Q: The target is dopamine N-acetyltransferase isoform X2 from Myrmicinae ants, possibly just one domain of it.

Target sequence: MSSSSSEDCLTVIDVPENRYEEALDHLRWNFFADEPLNNAVGLCSRGESQRELERHCLFTLKQGYSRMLVNKKGAIAGMALNGILKKGEREEAERRLDELKDEKFKTIFRLLYKLNDKIDLFTKYDVAELFECRILSVDADHRGKGLANILMADSVETAKNAGFKHALRLICMG

Starting binder sequence: SLENLSPEEMRARLMPVLREEAARYREANGLPPDDNATDDEVEAAVAGMPMVAGDDFVPLPPDAYQ

Co-folded model of the target and the binder:
Amino acid sequence: MSSSSSEDCLTVIDVPENRYEEALDHLRWNFFADEPLNNAVGLCSRGESQRELERHCLFTLKQGYSRMLVNKKGAIAGMALNGILKKGEREEAERRLDELKDEKFKTIFRLLYKLNDKIDLFTKYDVAELFECRILSVDADHRGKGLANILMADSVETAKNAGFKHALRLICMG
Amino acid sequence: SLENLSPEEMRARLMPVLREEAARYREANGLPPDDNATDDEVEAAVAGMPMVAGDDFVPLPPDAYQ
Repeated sequence: MSSSSSEDCLTVIDVPENRYEEALDHLRWNFFADEPLNNAVGLCSRGESQRELERHCLFTLKQGYSRMLVNKKGAIAGMALNGILKKGEREEAERRLDELKDEKFKTIFRLLYKLNDKIDLFTKYDVAELFECRILSVDADHRGKGLANILMADSVETAKNAGFKHALRLICMG
Repeated sequence: SLENLSPEEMRARLMPVLREEAARYREANGLPPDDNATDDEVEAAVAGMPMVAGDDFVPLPPDAYQ
């Protein structure tokens, strides 16, 4: 008898608002500790909340472009947190970062903002908004199956279906 | 003592992570290793990639998504 039948039938759906807390719990158990930058500085333990990271994730979820892989029972196997970056928002986010107390969170996000600021994509593509795939998180029990790439491809299609042309960050940095 | 890392100490912990991501990208796309890349070149190579918890993520060149 196969022990993996329910997990072999995964579908990608929108993250509904009434499941945002469940989504945050998935992130606490998987992304918050297991993401390599977070892990390298010991940002938090698996299952532990980190205030600034939760606020970042919830803000992104509320923008309405995030997607999740679910099994037949509806359990989350993985997530893509997708957001919209408007011209000028990165600079404001950088200023607000200096007001925070968590030095580990600040260091990671200063690095990410530095990396993303090297090319002015708003000018390059003459757009006021960019679709960003910010976070890919795969449940520890589902890793090694290519699910993060499936979620990334789905996120590109989500951007296209929403009318974003050349606005994915990965498109410009490859 | 890990709780009080300086920014330079934290960056030193982050650079090997970025180098591994850049190497993974190059391998996945058939590019030769670049053992002589500067820190700035590594950072440029991984700029714009999402934060990923999943060790099998293979970033693709931009034209693969267009």

A: Every structure and outcome here is a computed view of the interface rather than a laboratory measurement.

Q: The first step is Met49→Trp, at a binder loop residue with no steady target contact. Does it leave predicted binding intact?

A: Yes, and it improves it. Trp49 only grazes the target's Leu170, while the binder's Tyr65 gains packing against the target's Ile171. The larger ring may help settle the loop, though such light contact explains little. Trp49 enters the working design.

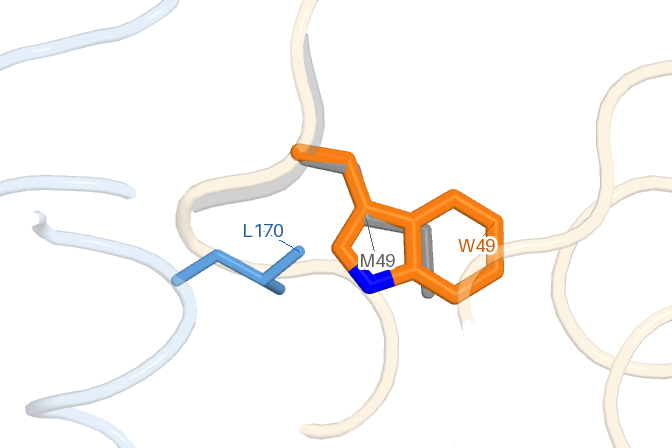
Met49→Trp beside the target's Leu170, with the old side chain gray, the new one orange and target residues blue. Each close-up shows one of several predicted models, with close polar atoms joined by dashes; the text goes by what most predictions agree on, which may be fewer bonds.

Q: Pro16→Glu in the binder's first helix comes with Ala45→Leu in its second. Neither old residue steadily touches the target. Do they strengthen predicted binding?

A: Yes, they strengthen it. The new side chains make no steady contact either, but the binder's Leu5 now packs against the target's Val41, and its Leu2 and Arg13 gain hydrogen bonds with the target's Lys104 and Ala40, respectively. Removing a proline could steady the helix, but neither edit can be credited alone. Both join the working design.

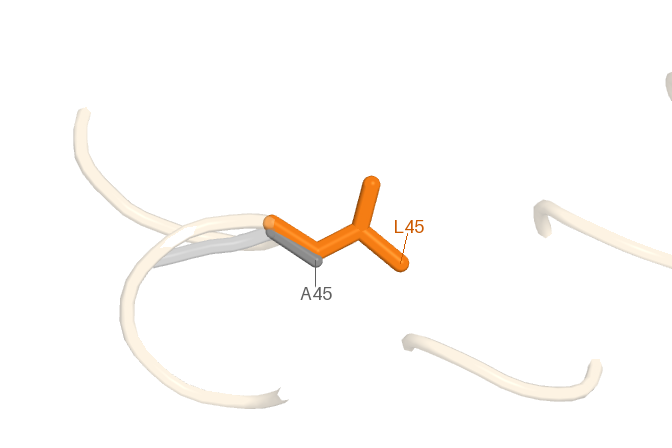
Ala45→Leu, with no target residue near enough to be drawn.

Q: Arg13, in the first helix, rests against the target's Ala40 and hydrogen-bonds to its backbone. Up, down or flat: how does Arg13→Gly affect predicted binding?

A: Down. Gly13 hardly reaches Ala40, and the binder's Leu2 and Met10 lose packing on the target's Val41 and Glu103, respectively. Glycine has no side chain to supply the bond and probably loosens the helix too. Arg13 stays.

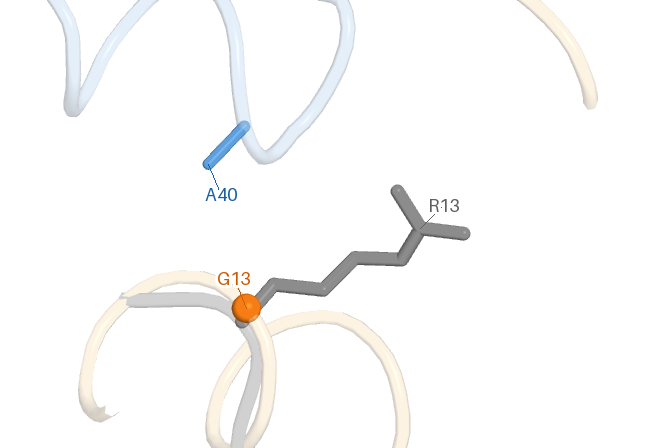
Arg13→Gly beside the target's Ala40.

Q: Arg13→Phe replaces that same partner of Ala40, together with Glu3→Leu at a loop residue brushing the target's Lys104. Does the pair improve or worsen predicted binding?

A: It worsens it greatly, and no reliable placement of the binder emerges. Phenylalanine, like glycine, cannot make arginine's side-chain hydrogen bond, but the contribution of Leu3 cannot be separated out.

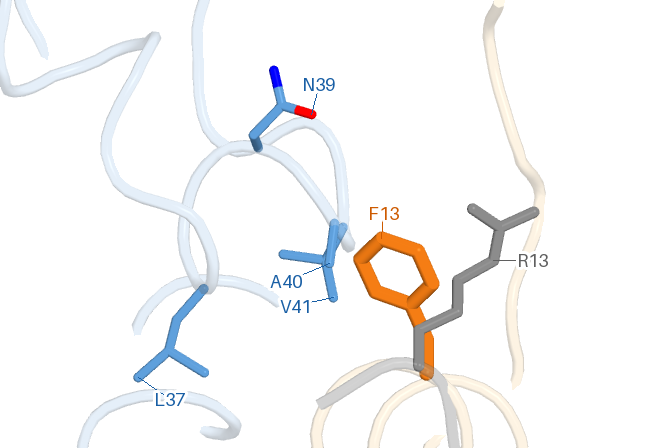
Arg13→Phe laid onto the earlier pose, near the target's Leu37, Asn39, Ala40 and Val41.

Q: Glu3→Tyr changes that light contact with Lys104, and Pro50→Leu changes a loop residue packed against the target's Cys133, Arg134 and Leu136. Is the predicted effect enhancing, neutral or detrimental?

A: Detrimental. Tyr3 still skims Lys104, but the binder sits differently, with Leu50 against the target's Leu115, Leu170 and Ile171 and backbone-bonded to its Arg169. Proline's rigidity may help align the binder strand that follows, though either edit could be responsible.

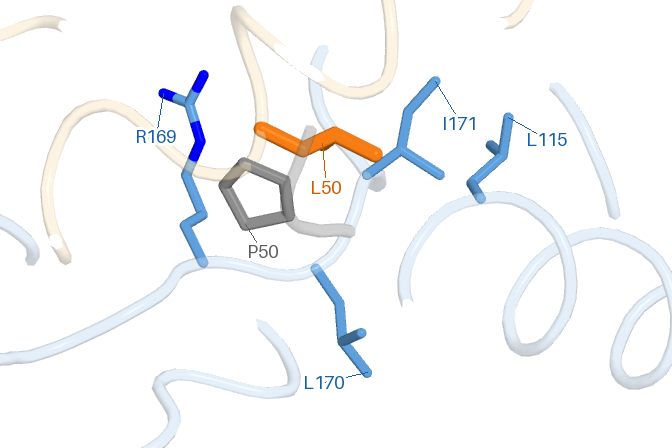
Pro50→Leu near the target's Leu115, Arg169, Leu170 and Ile171, with the old binder laid onto the new pose.

Q: Leu5, in the binder's opening loop, leans on the target's Val41. Does Leu5→Val leave predicted binding intact?

A: Yes, essentially untouched. The shorter valine loses steady contact, while the binder's Asp55 gains a hydrogen bond to the backbone of the target's Gly144. The packing at position 5 seems dispensable, but with no gain the working design keeps leucine.

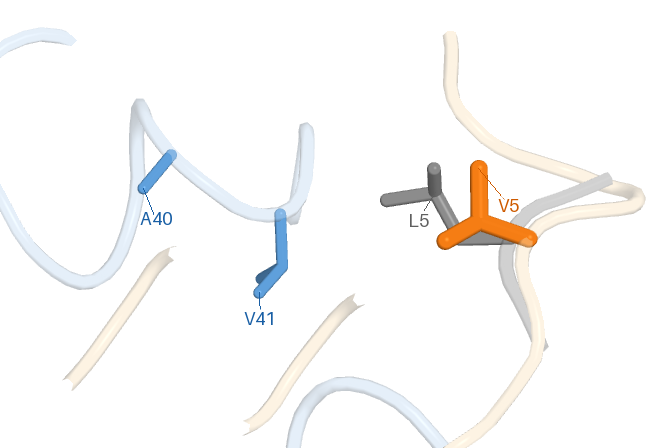
Leu5→Val near the target's Ala40 and Val41.

Q: Leu18→Tyr alters a first-helix residue touching the target's Leu111. Tyr65→His alters a tail residue that lies on the target's Met152 and Val156 and makes a backbone hydrogen bond with its Lys160. Do they strengthen predicted binding?

A: No, it gets much weaker, and the pose changes. Tyr18 meets the target's Leu37, Leu111, Leu115, Ile171 and Cys172, while His65 moves to its Gly174. Added bulk at 18 or a less hydrophobic ring at 65 could each unseat the binder.

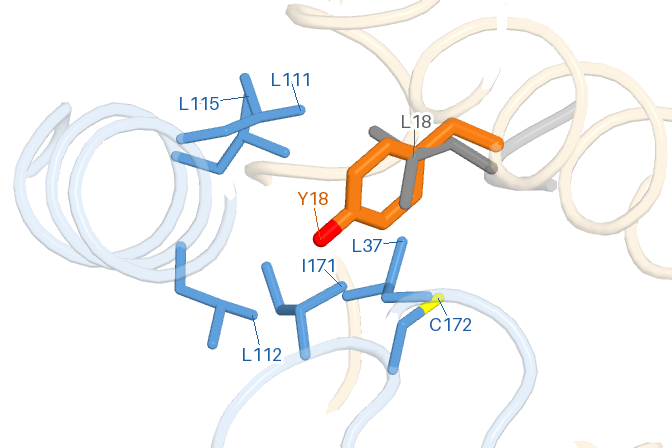
Leu18→Tyr among the target's Leu37, Leu111, Leu112, Leu115, Ile171 and Cys172.

Q: Met51→Phe and Val52→Leu both lie in the binder's strand. Met51 packs against the target's Phe31, Glu35, Leu37 and Leu112 and pairs with the backbone of its Arg134 and Leu136. Val52 touches that Leu136 too. Is predicted binding up, down or flat?

A: Down. In a different pose, the strand pairing at 51 is gone, Phe51 merely brushes the target's Arg169, and Leu52 its Ala167. A rigid ring may fit poorly where flexible methionine fits, and leucine favors strands less than valine. Either could matter.

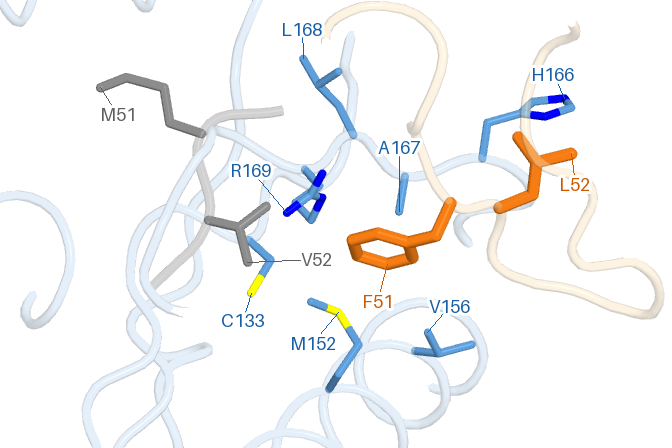
Met51→Phe and Val52→Leu near the target's Ala167 and Arg169, with the old binder laid onto the new pose.

Q: Gly54, in the loop just after the strand, lightly touches the target's Arg143. Does Gly54→Glu improve or worsen predicted binding?

A: It worsens it. The binder shifts, leaving Glu54 at the fringe of the target's Lys160. The binder's Pro50 leaves the target's Cys133 and Leu136, and its Glu43 loses a salt bridge with the target's Lys118. The loop may need a backbone shape that glycine adopts most easily.

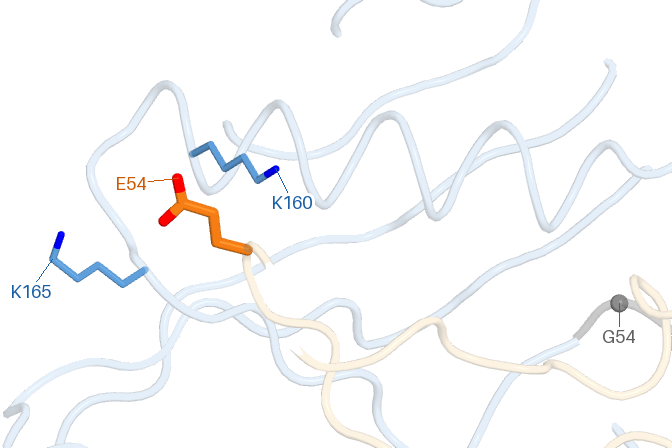
Gly54→Glu near the target's Lys160 and Lys165, with the old binder laid onto the new pose.

Q: Leu14, in the first helix, nestles among the target's Leu37, Val41, Thr107, Ile108 and Leu111. How would you classify Leu14→Gln for predicted affinity?

A: Detrimental. Gln14 keeps most of these neighbors but loses Ile108, and the binder's Arg13 loses its bond to the target's Ala40. A polar amide is probably costly to bury in this largely hydrophobic patch.

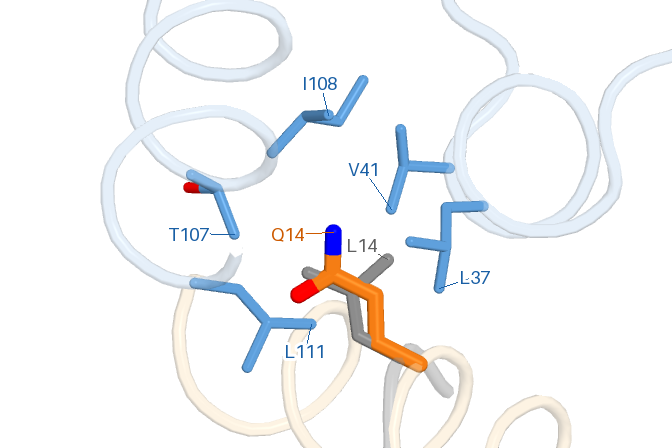
Leu14→Gln among the target's Leu37, Val41, Thr107, Ile108 and Leu111.

Q: One helical turn along, Val17 sits against the target's Pro36 and Leu37. Does Val17→Tyr leave predicted binding intact?

A: No, it impairs it. Tyr17 touches the same residues, while the binder's Asp56 loses a hydrogen bond to the backbone of the target's Lys145. The ring may be too bulky here, but the local contacts give no clear explanation.

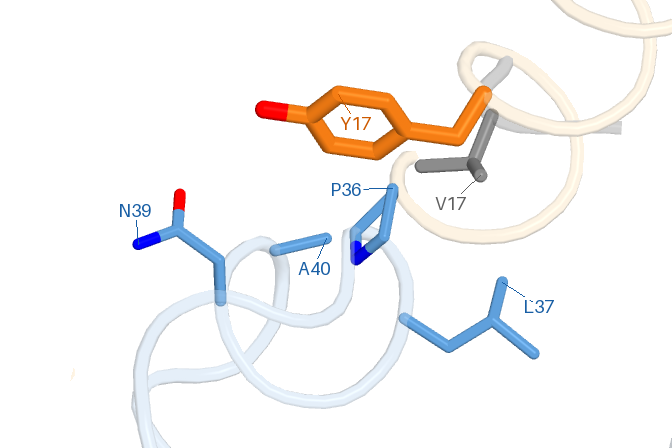
Val17→Tyr near the target's Pro36, Leu37, Asn39 and Ala40.

Q: Glu43→Asp shortens a second-helix residue that forms salt bridges with the target's Lys114 and Lys118 and packs on its Leu115. Gly48→Tyr changes a loop residue whose backbone bonds to the target's Asn116. Do they strengthen predicted binding?

A: No, it becomes far weaker, with a shifted pose. Asp43 still touches Leu115 and Lys118 but forms neither salt bridge, and Tyr48 has no steady contact. The binder's Met51 also leaves the target's Phe31. Aspartate may be too short, or tyrosine may distort the loop, or both.

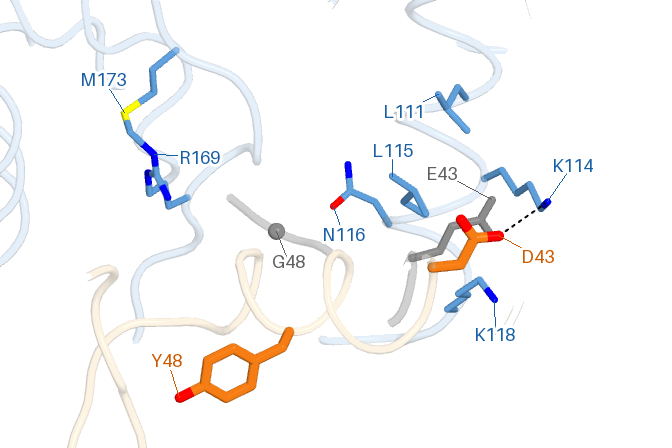
Glu43→Asp and Gly48→Tyr near the target's Lys114, Leu115, Asn116 and Lys118.

Q: Ala47, in that same loop, rests on the target's Leu115. With Ala47→Phe, is predicted binding up, down or flat?

A: Down. Phe47 keeps Leu115 and also reaches the target's Asn116, Lys118, Ile119, Leu121 and Met173, so wider contact does not ensure a better design. The ring might strain the loop, but the contacts alone do not account for the decline.

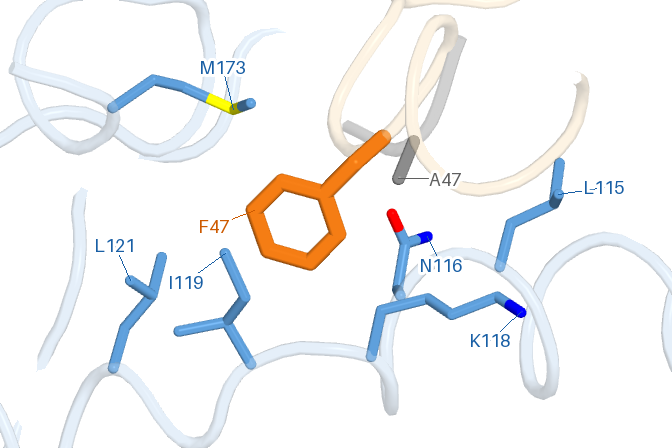
Ala47→Phe among the target's Leu115, Asn116, Lys118, Ile119, Leu121 and Met173.

Q: Ala53, in the binder's strand, packs against the target's Phe31 and Asp34 and pairs with the backbone of its Leu136 and Val138. Does Ala53→Asp improve or worsen predicted binding?

A: It worsens it. Asp53 loses those partners and only skims the target's Tyr125, Lys165 and His166. The binder's Pro50, Asp56 and Phe57 lose contacts too. A negative charge probably fits badly between an aromatic ring and another aspartate.

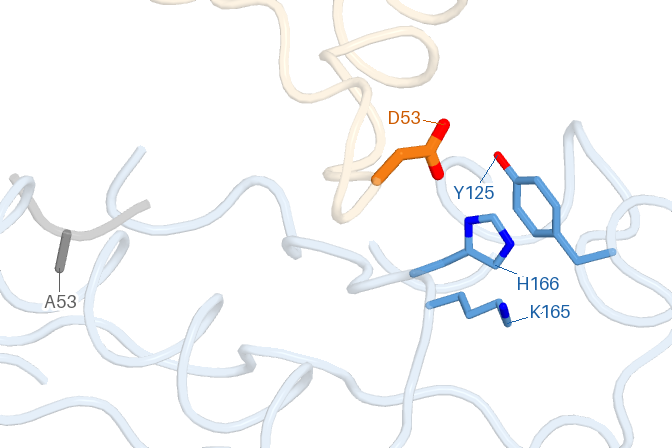
Ala53→Asp near the target's Tyr125, Lys165 and His166, with the old binder laid onto the new pose.

Q: Asp55, in the following loop, makes slight contact with the target's Arg143 and Gly144. Is Asp55→Tyr predicted to be enhancing, neutral or detrimental?

A: Detrimental. Tyr55 finds no steady partner, and the pose slips, taking the binder's Pro50 off the target's Cys133 and Leu136 and its Met51 off the target's Phe31. Aspartate may help through attraction to Arg143 or by shaping the loop.

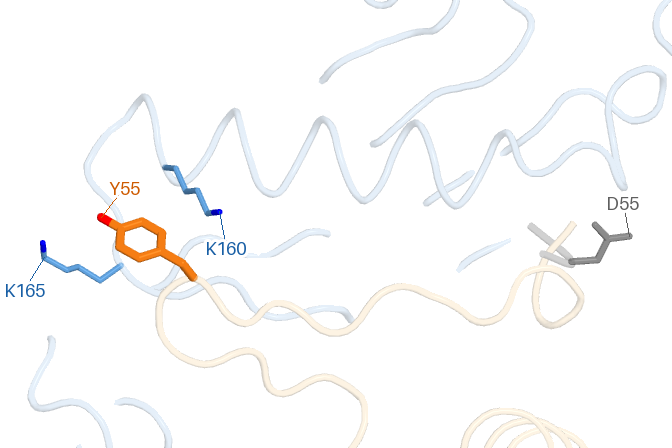
Asp55→Tyr near the target's Lys160 and Lys165, with the old binder laid onto the new pose.

Q: Pro50→Lys replaces the proline against the target's Cys133, Arg134 and Leu136. Phe57→Val shrinks a loop residue set among the target's Leu136, Ala148, Asn149 and Met152. Do they leave predicted binding intact?

A: No, they impair it. The binder shifts, Lys50 grazes the target's Ala167 and Arg169, and Val57 makes no steady contact. The binder's Met51 also loses much of its packing. Both edits plausibly remove hydrophobic support around Leu136, and their shares are unresolved.

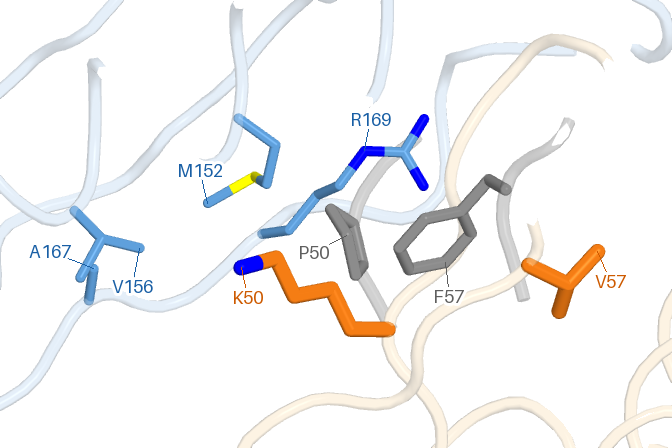
Pro50→Lys and Phe57→Val near the target's Met152, Val156, Ala167 and Arg169, with the old binder laid onto the new pose.

Q: Asp55→Asn keeps the size of the residue brushing the target's Arg143 and Gly144 but removes its charge. Does it strengthen predicted binding?

A: No, binding gets weaker. The pose moves, Asn55 has no steady contact, and the binder's Ala53 loses its packing on the target's Asp34 and its pairing with the target's Val138. Since asparagine and tyrosine both fall short, the negative charge probably matters.

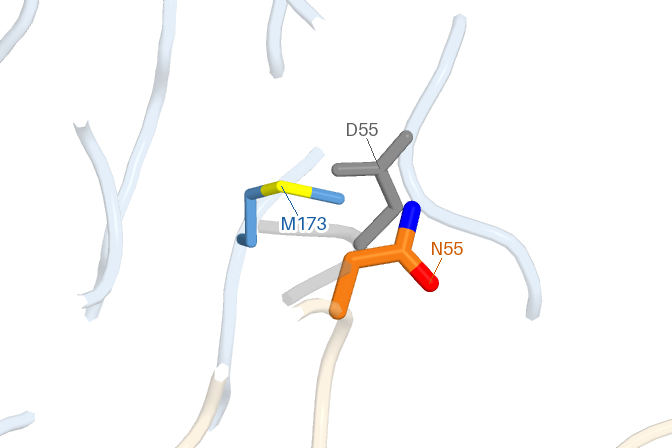
Asp55→Asn near the target's Met173, with the old binder laid onto the new pose.

Q: Met10, in the first helix, lies across the target's Val41, Glu103, Lys104 and Thr107. Does Met10→Val send predicted binding up, down or leave it flat?

A: Flat. Val10 keeps Val41 and Thr107 but no longer reaches Glu103 or Lys104, suggesting that those outer contacts add little. The working design retains methionine.

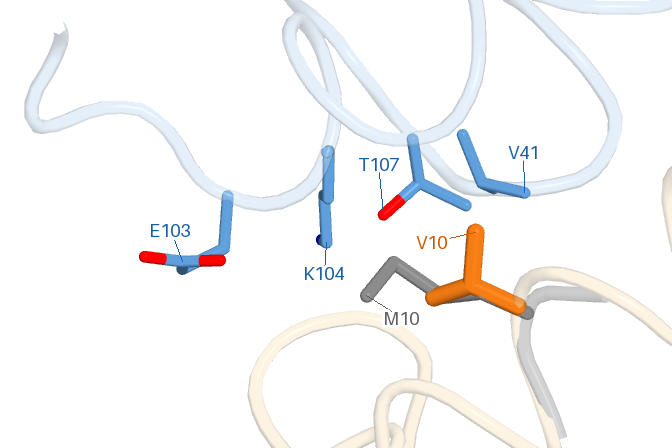
Met10→Val near the target's Val41, Glu103, Lys104 and Thr107.

Q: Met51→Tyr, on its own, changes the strand residue that packs against the target's Phe31, Glu35, Leu37 and Leu112 and pairs with its Arg134 and Leu136. Does it improve or worsen predicted binding?

A: It worsens it. Tyr51 hydrogen-bonds to Glu35 and packs against it and the target's Pro36, Ile171 and Cys172, but its strand pairing disappears. The binder's Tyr65 also loses its bond with the target's Lys160. As the phenylalanine variant hinted, this site seems to suit a flexible chain better than a ring.

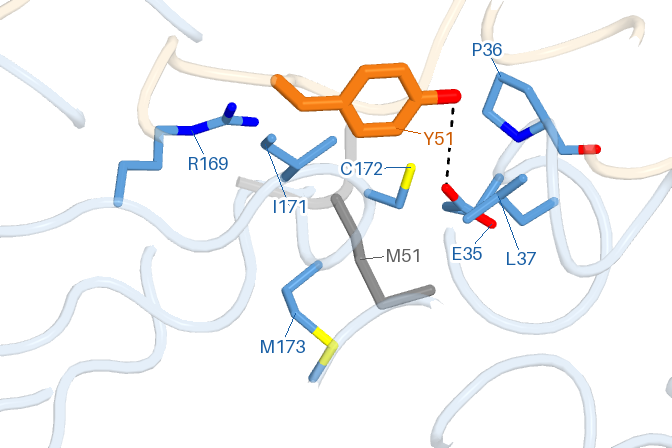
Met51→Tyr near the target's Glu35, Pro36, Ile171 and Cys172, with the old binder laid onto the new pose.

Q: Which design comes out best overall?

A: The working design carrying Met49→Trp, Pro16→Glu and Ala45→Leu. It is predicted to bind far better than the start, with a confidently modelled interface.

Final binder sequence: SLENLSPEEMRARLMEVLREEAARYREANGLPPDDNATDDEVEALVAGWPMVAGDDFVPLPPDAYQ

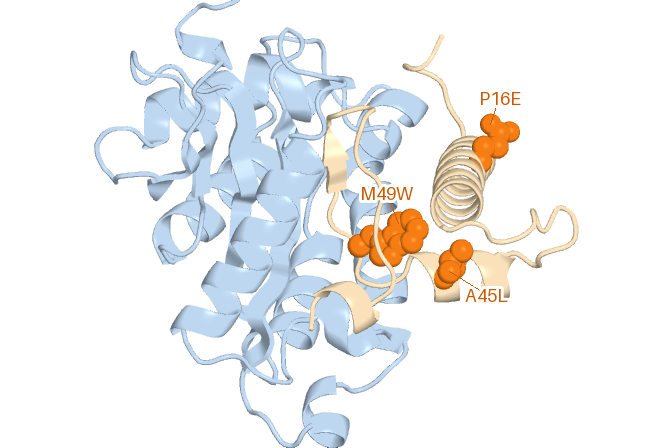
The whole final complex, with the target pale blue, the binder pale orange and side chains that differ from the start as orange spheres.

Q: What does this target want from a binder?

A: The predictions favor a short binder strand paired with the target's Arg134, Leu136 and Val138, with flexible, hydrophobic Met51 and small, uncharged Ala53 facing the target's Phe31. The loop after it does best with Gly54 and negatively charged Asp55.

On the binder's first helix, they favor hydrophobic Leu14 and compact Val17 against the patch around the target's Leu37, with Arg13 bonding to the backbone of the target's Ala40. Binder positions 5 and 10 each tolerate valine.

The binder's Glu43 reaching the target's lysines, and its Leu18, Gly48, Pro50, Val52, Phe57 and Tyr65, also look worth keeping, though they change only in paired edits.

The predictions argue against rings at binder positions 17, 47 and 51, a polar residue at 14, an acid at 53 or 54, and loss of the charge at 55. The predicted gains come from Trp49 and the Glu16 and Leu45 pair, which scarcely touch the target and may help by supporting the residues that do.